Biochemist: The target is a DUF3795 domain-containing protein from Eubacteriales: MDKLIAYCGINCSTCPLFIATSTENISLKQELADKWGEIYKRTFDIEEMKCYGCKSGRKFFLSDKCNITQCNTSKGIHTCKQCSNSPCKRINEFYEWQKNNKTGVEFI

The starting antibody Fv, numbered sequentially along each chain, is: VH: EVQLVESGGSVVQPGRALRLSCAASGITSDSLYMYWVRQAPGKGLEWLGVIYTYNGKTYYADSVKGRFTISRDNSKNTLYLQMNSLRIEDTAVYYCAKNRKINGRYYSYLVVWGQGTTVTVSS VL: QSVLTQPRSVSGSPGQSVTISCTGTSSDIRYYEYISWYQQHPGKAPKFMIYDVNKRPSGVPDRFSGSKSGNTASLIISGLQAEDEADYYCSSRGRRGRHVFGGGTQLTVL

The predicted pose of the binder on its target:
């Protein structure tokens, strides 16, 4: 289960993008592209709606430069819960942004 | 191969309604999006709206929102454009279009086009 | 809403190369990654020519190519032939399946 728990604590097994990717659900991918397009204020192509988890090497393209992932890997830890400074300002702002915008992700 | 054939274009008076049809033939299962586009005489192409083929969700250009409705009959592979409160500036050739897979990937481009049907709105 | 601007007309002689520009106003840089091009002969439906800026669908001659720089996309036609005389439209897409077309460019082959 460590591979399906993101560095930031997102539960990949309940993430709508991971579910859409792993089930090859085109309808869910398009619904998400429309929804997240309005949240992120940018266009998403349905073929960009892919994520196999941030620990898989085949993650959502907006996560390519995720500073939470970089922080975890530089410290050799697997989640922010393992960090001695947790919860820090960075992770708290990330949690609040996801919740306030209703992205549909859930945290462990 | 996939073909799109529009029909229902005619001469109508301002304020009237008209319904256009777009019959799709051939393999249609590789399409996620169907579109309406129009072209006024001597003018460029104007995108009017889209329907998602798998769930029926629609979006419209501001110029026709509230007056035009896109719908689809999945059992007949037919796309419709209901045009209400027609105006002289709605005079155009109306095209339907759709996407398809290219090299195994879906793209949101207007890949297949019909031949068009002409709507003339005049007194 | 985004606007795509094209020159009204361009011309060239058989065998020459011509370039048709398409300049946008959107600040969303991904908008310029979704450029497509359409050819339309008089009285005919548009034909899908270029997608994703520079990719050709099957059946489109390799003398048609595309590029972009910043907020400007280009359609390049090399080895110009008489049948290339047509109107050319660029297009891009936005959120929720929206599309926009450029105003069109009339290509004359002299």
């Amino acid at each position: 289960m460590d591979k399906l728990i993101a560095y930031c604590g997102i539960n990949c097994s309940t993430c709508p993008l991971f579910i859409a990717t792993s089930t090859e659900n085109i309808s869910l991918k398009q619904e998400l592209a429309d929804k997240w397009g309005e949240i992120y204020k940018r266009t998403f192509d349905i073929e960009e709606m892919k994520c196999y988890g941030c620990k898989s090497g085949r993650k959502f393209f907006l996560s390519d430069k995720c500073n939470i992932t970089q922080c975890n890997t530089s410290k050799g830890i697997h989640t922010c819960k393992q960090c001695s400074n947790s919860p820090c300002k960075r992770i708290n702002e990330f949690y609040e942004w996801q919740k306030n915008n209703k992205t549909g992700v859930e945290f462990i | 191969e996939v073909q799109l054939v529009e029909s229902g274009g005619s001469v109508v008076q301002p304020g009237r309604a008209l319904r256009l049809s777009c019959a799709a033939s051939g393999i249609t299962s590789d399409s996620l999006y169907m579109y309406w586009v129009r072209q006024a005489p001597g003018k460029g192409l104007e995108w009017l709206g889209v329907i998602y083929t798998y769930n029926g969700k629609t979006y419209y250009a501001d110029s026709v929102k509230g007056r035009f409705t896109i719908s689809r009959d999945n059992s007949k592979n037919t796309l419709y454009l209901q045009m209400n409160s027609l105006r002289i500036e709605d005079t155009a050739v109306y095209y339907c279009a759709k996407n398809r897979k290219i090299n195994g990937r879906y793209y949101s481009y207007l890949v297949v086009w019909g031949q068009g049907t002409t709507v003339t709105v005049s007194s | 809403q985004s606007v795509l601007t094209q020159p009204r007309s361009v011309s060239g002689s058989p065998g020459q190369s011509v370039t048709i520009s398409c300049t946008g106003t959107s600040s969303d840089i991904r908008y310029y990654e979704y450029i497509s091009w359409y050819q339309q002969h008089p009285g005919k439906a548009p034909k899908f020519m270029i997608y994703d800026v520079n990719k050709r669908p099957s059946g489109v001659p390799d003398r048609f190519s595309g590029s972009k720089s910043g907020n400007t996309a280009s359609l390049i036609i090399s080895g110009l032939q008489a049948e290339d005389e047509a109107d050319y439209y660029c297009s891009s897409r936005g959120r929720r399946g929206r599309h926009v077309f450029g105003g069109g460019t009339q290509l004359t082959v002299l």

Structural biologist: All structures and effects on binding here are computed estimates, untested by experiment.

Biochemist: Say we engineer heavy Y52W + Y106R into the binder. Gain, loss, or no real change?

Structural biologist: A large predicted loss. Heavy Y52 in CDR-H2 lies against the target's Q30 and hydrogen-bonds to D34, while heavy Y106 in CDR-H3 touches I26 and makes a backbone hydrogen bond with E47. The variant has no reliable pose. Tryptophan lacks the hydroxyl and arginine lacks the ring, but either could be responsible.

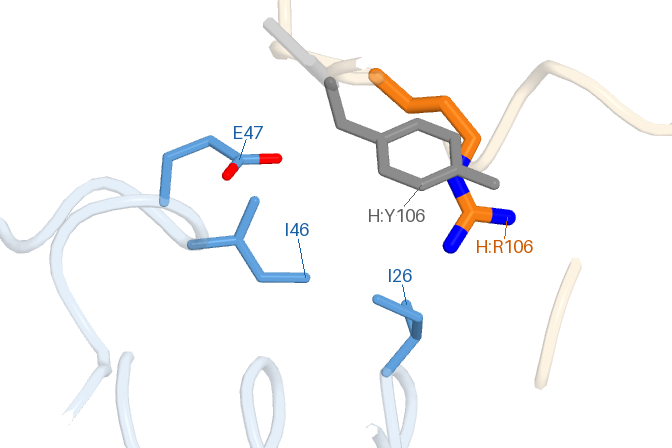
Heavy Y106R overlaid on the earlier pose near the target's I26, I46 and E47, with the old side chain gray, the new one orange and target residues blue. Throughout, dashed lines are the polar contacts of just the one model drawn; the text follows the consensus of the predictions, so the two can differ.

Biochemist: Is light R96Y a favourable change?

Structural biologist: It is predicted to be neutral. This CDR-L3 arginine forms a salt bridge with the target's E38. Tyrosine gives that up, but rests against D34 and E38 and gains a backbone hydrogen bond with D34, which may compensate. Light R95 also loses touch with the target's K41. We keep the starting design.

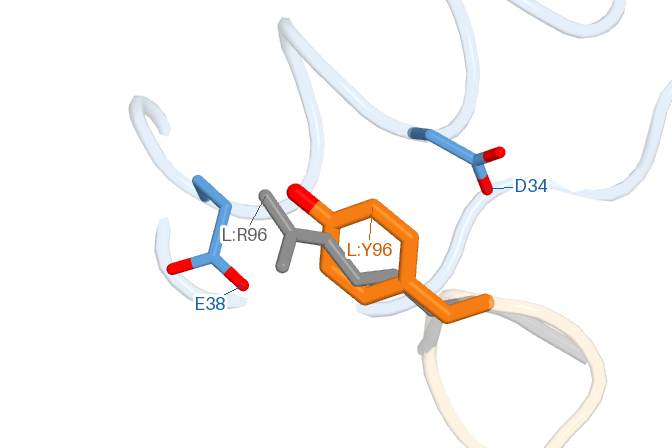
Light R96Y beside the target's D34 and E38.

Biochemist: Does heavy Y52D + Y54R render the binder less effective?

Structural biologist: Yes, far less effective in the prediction, with no dependable pose. Both CDR-H2 rings lie along a target helix, heavy Y52 at Q30 and D34, and heavy Y54 at S27 and Q30. Aspartate would bring negative charge toward D34, and arginine would replace a flat contact with a flexible chain. Their effects can't be separated here.

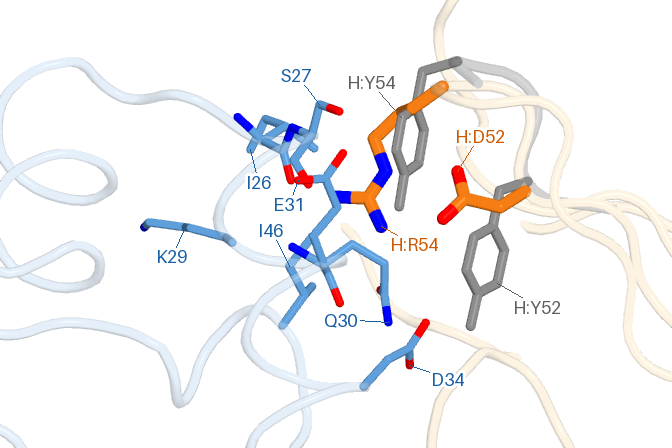
Heavy Y52D + Y54R overlaid on the earlier pose near the target's S27, Q30 and D34.

Biochemist: Does heavy Y52R give the target a stronger partner than the running best?

Structural biologist: No, a weaker one is predicted. Arginine might seem a natural match for the target's D34, yet the model finds no convincing placement. I infer that tyrosine's combination, a ring against Q30 and a hydroxyl toward D34, matters more than complementary charge.

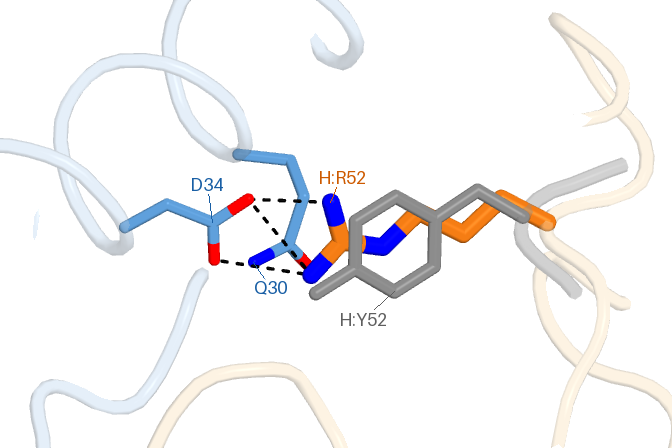
Heavy Y52R with the target's Q30 and D34.

Biochemist: Say we introduce light R30T. Gain, loss, or no real change?

Structural biologist: No real change is expected. This CDR-L1 arginine pairs with the target's E48 but also sits against the positive R42. Threonine keeps touching R42 and sheds both the attraction and the repulsion, which may cancel. Light R95 again loses contact with the target's K41. The starting design stays.

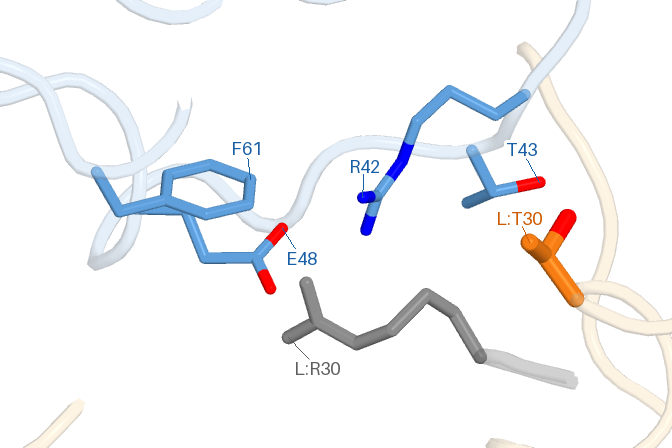
Light R30T near the target's R42 and E48.

Biochemist: Would heavy Y54F be favourable for binding?

Structural biologist: Yes, the prediction is favourable. The tyrosine rests against the target's S27 and Q30 with no hydrogen bond from its hydroxyl. Phenylalanine preserves those contacts and also reaches I26, so a purely nonpolar ring probably suits that hydrophobic neighbour better. This becomes the running best.

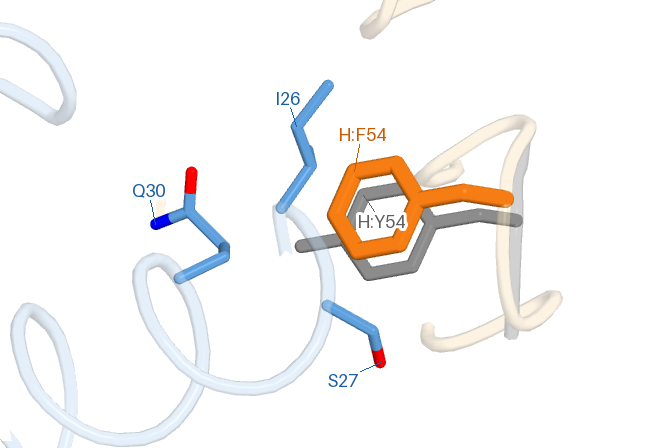
Heavy Y54F beside the target's I26, S27 and Q30.

Biochemist: Does heavy F54E + Y106D make the binder less effective?

Structural biologist: Yes, the predicted drop is large, and no trustworthy pose emerges. Both rings touch the target's I26, with heavy F54 also covering S27 and Q30 and heavy Y106 bonding to E47 through backbone. Carboxylates are poor company for isoleucine, and one would sit near acidic E47. Either substitution could account for the loss.

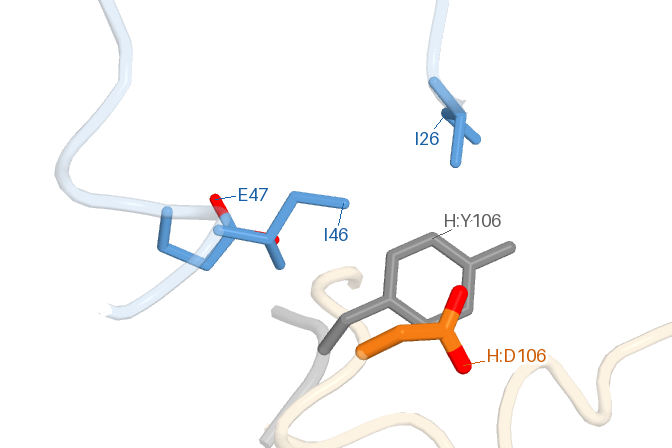
Heavy Y106D overlaid on the earlier pose near the target's I26, I46 and E47.

Biochemist: Does heavy Y33R + Y106E make a stronger partner than the running best?

Structural biologist: No, a much weaker one by prediction. Heavy Y33 in CDR-H1 both lies against and hydrogen-bonds to the target's Q30, and heavy Y106 spans I26 and E47. The variant can't be placed reliably. Trading fitted rings for flexible, charged side chains is a plausible cause, though I can't divide the blame.

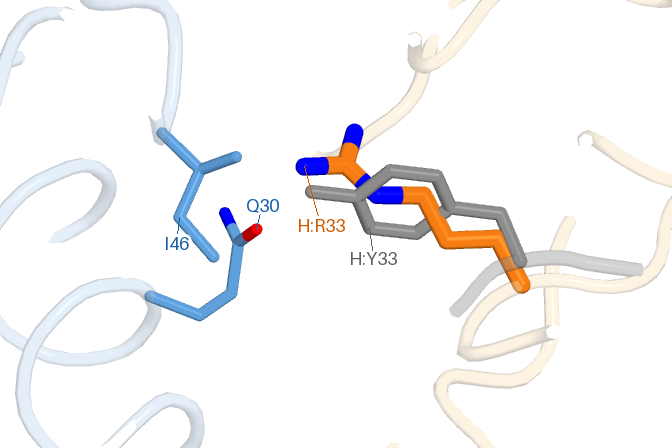
Heavy Y33R overlaid on the earlier pose near the target's Q30 and I46.

Biochemist: Suppose we engineer in light Y34W + R95I. Gain, loss, or no real change?

Structural biologist: A predicted gain, and both substitutions enter the running best. Light Y34 in CDR-L1 hydrogen-bonds to the target's E48 and the backbone of D45. Tryptophan instead bonds to the backbone of T43 and lies across T43, D45 and E48. Light R95 in CDR-L3 pairs with the target's E38 and bonds to T43, but also runs alongside positive K41 and R42. Isoleucine sits compactly against G37 and E38.

Elsewhere, heavy N55 gains a hydrogen bond to the target's S27, light R30 reaches K41, and light R96 adds a backbone hydrogen bond with D34. Heavy Y59 loses its bond to D34, and heavy Y52 no longer nestles against it. Broader ring contact and less crowding of positive charges may both help, but neither substitution is tested alone.

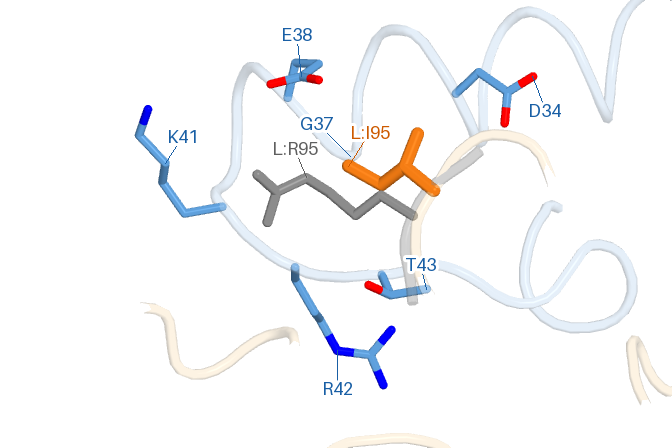
Light R95I among the target's G37, E38, K41, R42 and T43.

Biochemist: Is light R96L a favourable substitution?

Structural biologist: No, it is predicted to be unfavourable. Leucine retains the contact and backbone hydrogen bond with the target's D34, but loses the salt bridge to E38. The tyrosine tolerated earlier still touches E38, and that design has light R95 as another partner for it. So engaging E38 from here seems useful, perhaps more so once light R95 is gone.

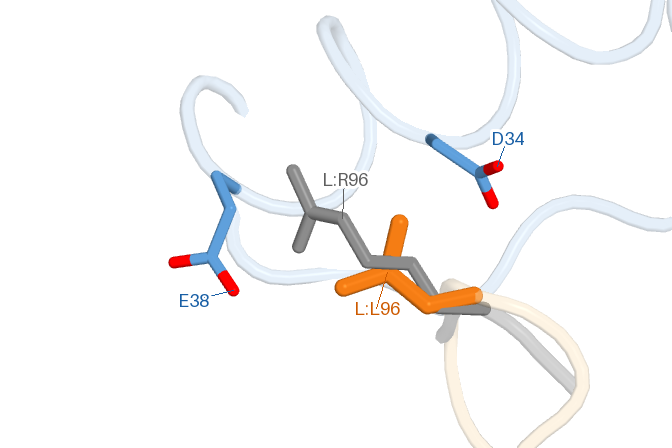
Light R96L beside the target's D34 and E38.

Biochemist: Does heavy Y33V render the binder less effective?

Structural biologist: Yes, much less, according to the model, which no longer settles on a pose. Valine is short and cannot offer tyrosine's hydrogen bond to the target's Q30. Since this substitution comes alone, it points to heavy Y33 as an anchor, though it doesn't separate the ring's role from the hydroxyl's.

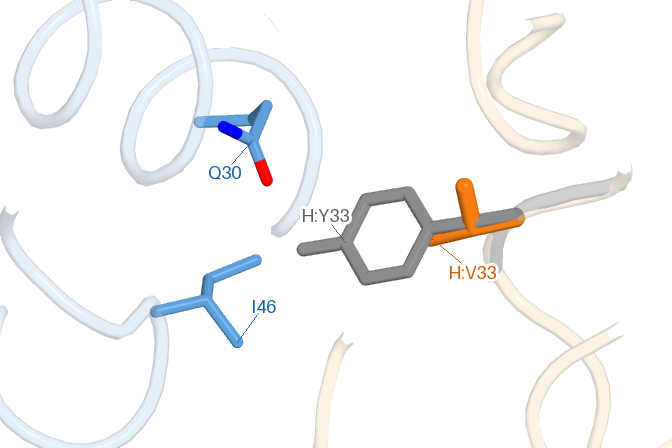
Heavy Y33V overlaid on the earlier pose near the target's Q30 and I46.

Biochemist: Would heavy Y33V + Y52R give the target a stronger partner?

Structural biologist: No, the computed partner is far weaker, with an uncertain pose. This removes both tyrosines around the target's Q30, along with the hydroxyls that bond to Q30 and D34. Each substitution is unfavourable alone, and combining them brings no rescue.

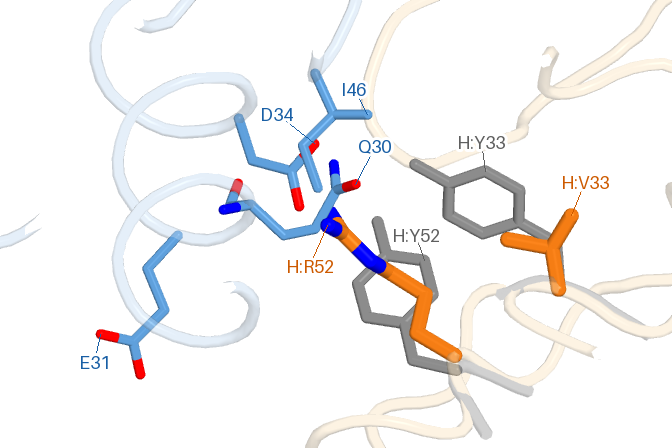
Heavy Y33V + Y52R overlaid on the earlier pose near the target's Q30 and D34.

Biochemist: Say we put in light G94P. Gain, loss, or no real change?

Structural biologist: A large loss is predicted. The CDR-L3 glycine only grazes the target's T43, whereas the proline variant makes a backbone hydrogen bond there. Heavy Y59 regains its bond to the target's D34, and light Y32 meets R42. However, light W34 loses its bond to the T43 backbone, and light R30 leaves K41 and R42. Proline's rigidity may disturb the neighbouring loops, but the contacts alone don't explain so large a drop.

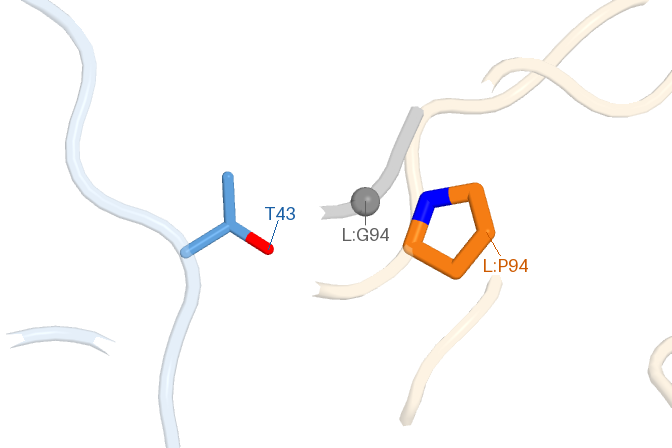
Light G94P next to the target's T43.

Biochemist: Is heavy Y33N + light R30D favourable?

Structural biologist: No, strongly unfavourable in the prediction, and no credible pose results. Asparagine can hydrogen-bond, but lacks the reach and ring that heavy Y33 presents to the target's Q30. Light R30 now pairs with the target's E38 and lies along K41 and R42, so aspartate might suit the basic residues while repelling E38. Losing heavy Y33 could be enough by itself, leaving the aspartate's effect unknown.

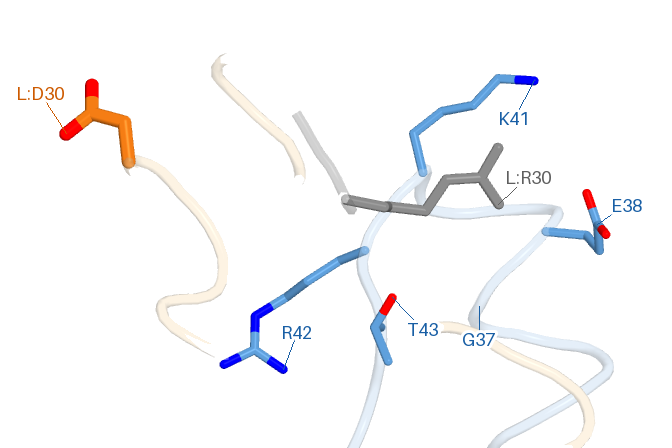
Light R30D overlaid on the earlier pose near the target's E38, K41 and R42.

Biochemist: Does light I29Q + E33W leave the binder less effective?

Structural biologist: No, it is predicted to be about equally effective. In CDR-L1, light I29 only brushes the target's K41, and glutamine makes no lasting contact. Light E33 hydrogen-bonds to the backbone of the target's T43, while tryptophan merely skims R42. These contacts appear dispensable, unless the substitutions offset each other. The running best is unchanged.

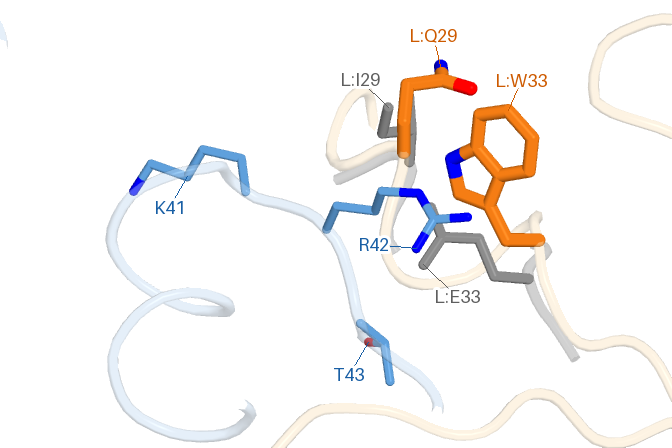
Light I29Q + E33W near the target's K41, R42 and T43.

Biochemist: Does heavy N55V yield a stronger partner than the running best?

Structural biologist: No, a far weaker one is expected, without a well-defined pose. This CDR-H2 asparagine hydrogen-bonds to the target's S27, which valine's side chain cannot do. Earlier designs manage without that bond, so branched valine may also strain the loop carrying heavy Y52 and F54.

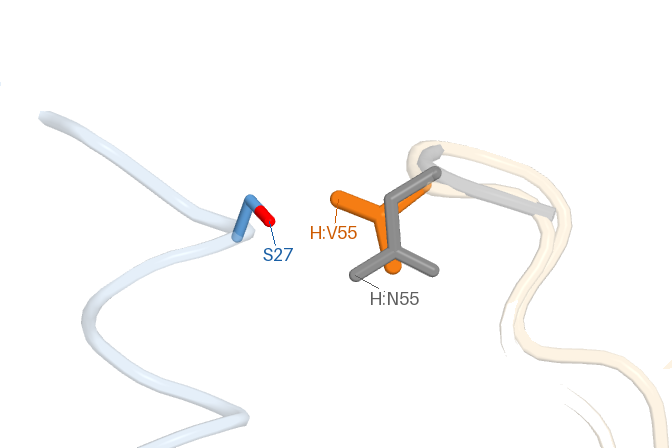
Heavy N55V overlaid on the earlier pose beside the target's S27.

Biochemist: Which design is best overall?

Structural biologist: The one carrying heavy Y54F + light Y34W + light R95I. It is predicted to bind far better than the start, with a confidently modelled interface. Its sequence is: VH: EVQLVESGGSVVQPGRALRLSCAASGITSDSLYMYWVRQAPGKGLEWLGVIYTFNGKTYYADSVKGRFTISRDNSKNTLYLQMNSLRIEDTAVYYCAKNRKINGRYYSYLVVWGQGTTVTVSS VL: QSVLTQPRSVSGSPGQSVTISCTGTSSDIRYYEWISWYQQHPGKAPKFMIYDVNKRPSGVPDRFSGSKSGNTASLIISGLQAEDEADYYCSSRGIRGRHVFGGGTQLTVL

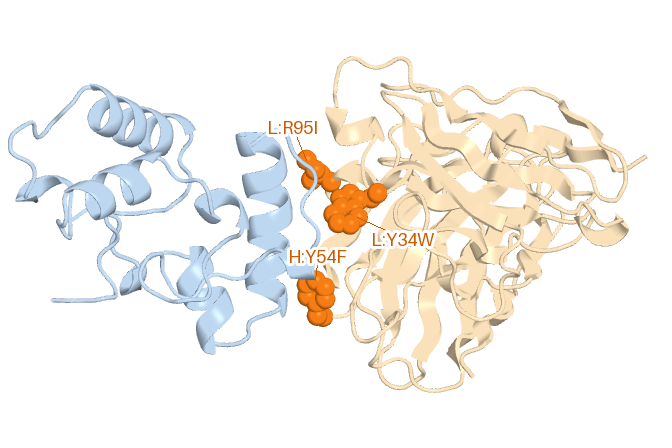
The whole final complex, with the target pale blue, the binder pale orange and side chains that differ from the start as orange spheres.

Biochemist: What does this target want from a binder?

Structural biologist: The predictions favour aromatic rings along the target helix from I26 to D34. Tyrosines at heavy 33 and 52 flank Q30 and hydrogen-bond to Q30 and D34, phenylalanine at heavy 54 reaches I26, and asparagine at heavy 55 bonds to S27. Heavy Y106, beside the target's E47, also looks worth keeping, although it is never changed alone.

On the light chain, they favour tryptophan at 34, over the target's T43 and D45, together with isoleucine at 95, against G37 and E38. Arginine at light 96 suits the target's E38, and light 94 is best left as glycine. Light 29, 30 and 33 appear more tolerant.

They argue against exchanging the heavy-chain rings for charged or small side chains, and against valine at heavy 55, proline at light 94 or leucine at light 96. Although this surface is rich in acidic residues, adding positive charge is not predicted to make up for a well-fitted ring.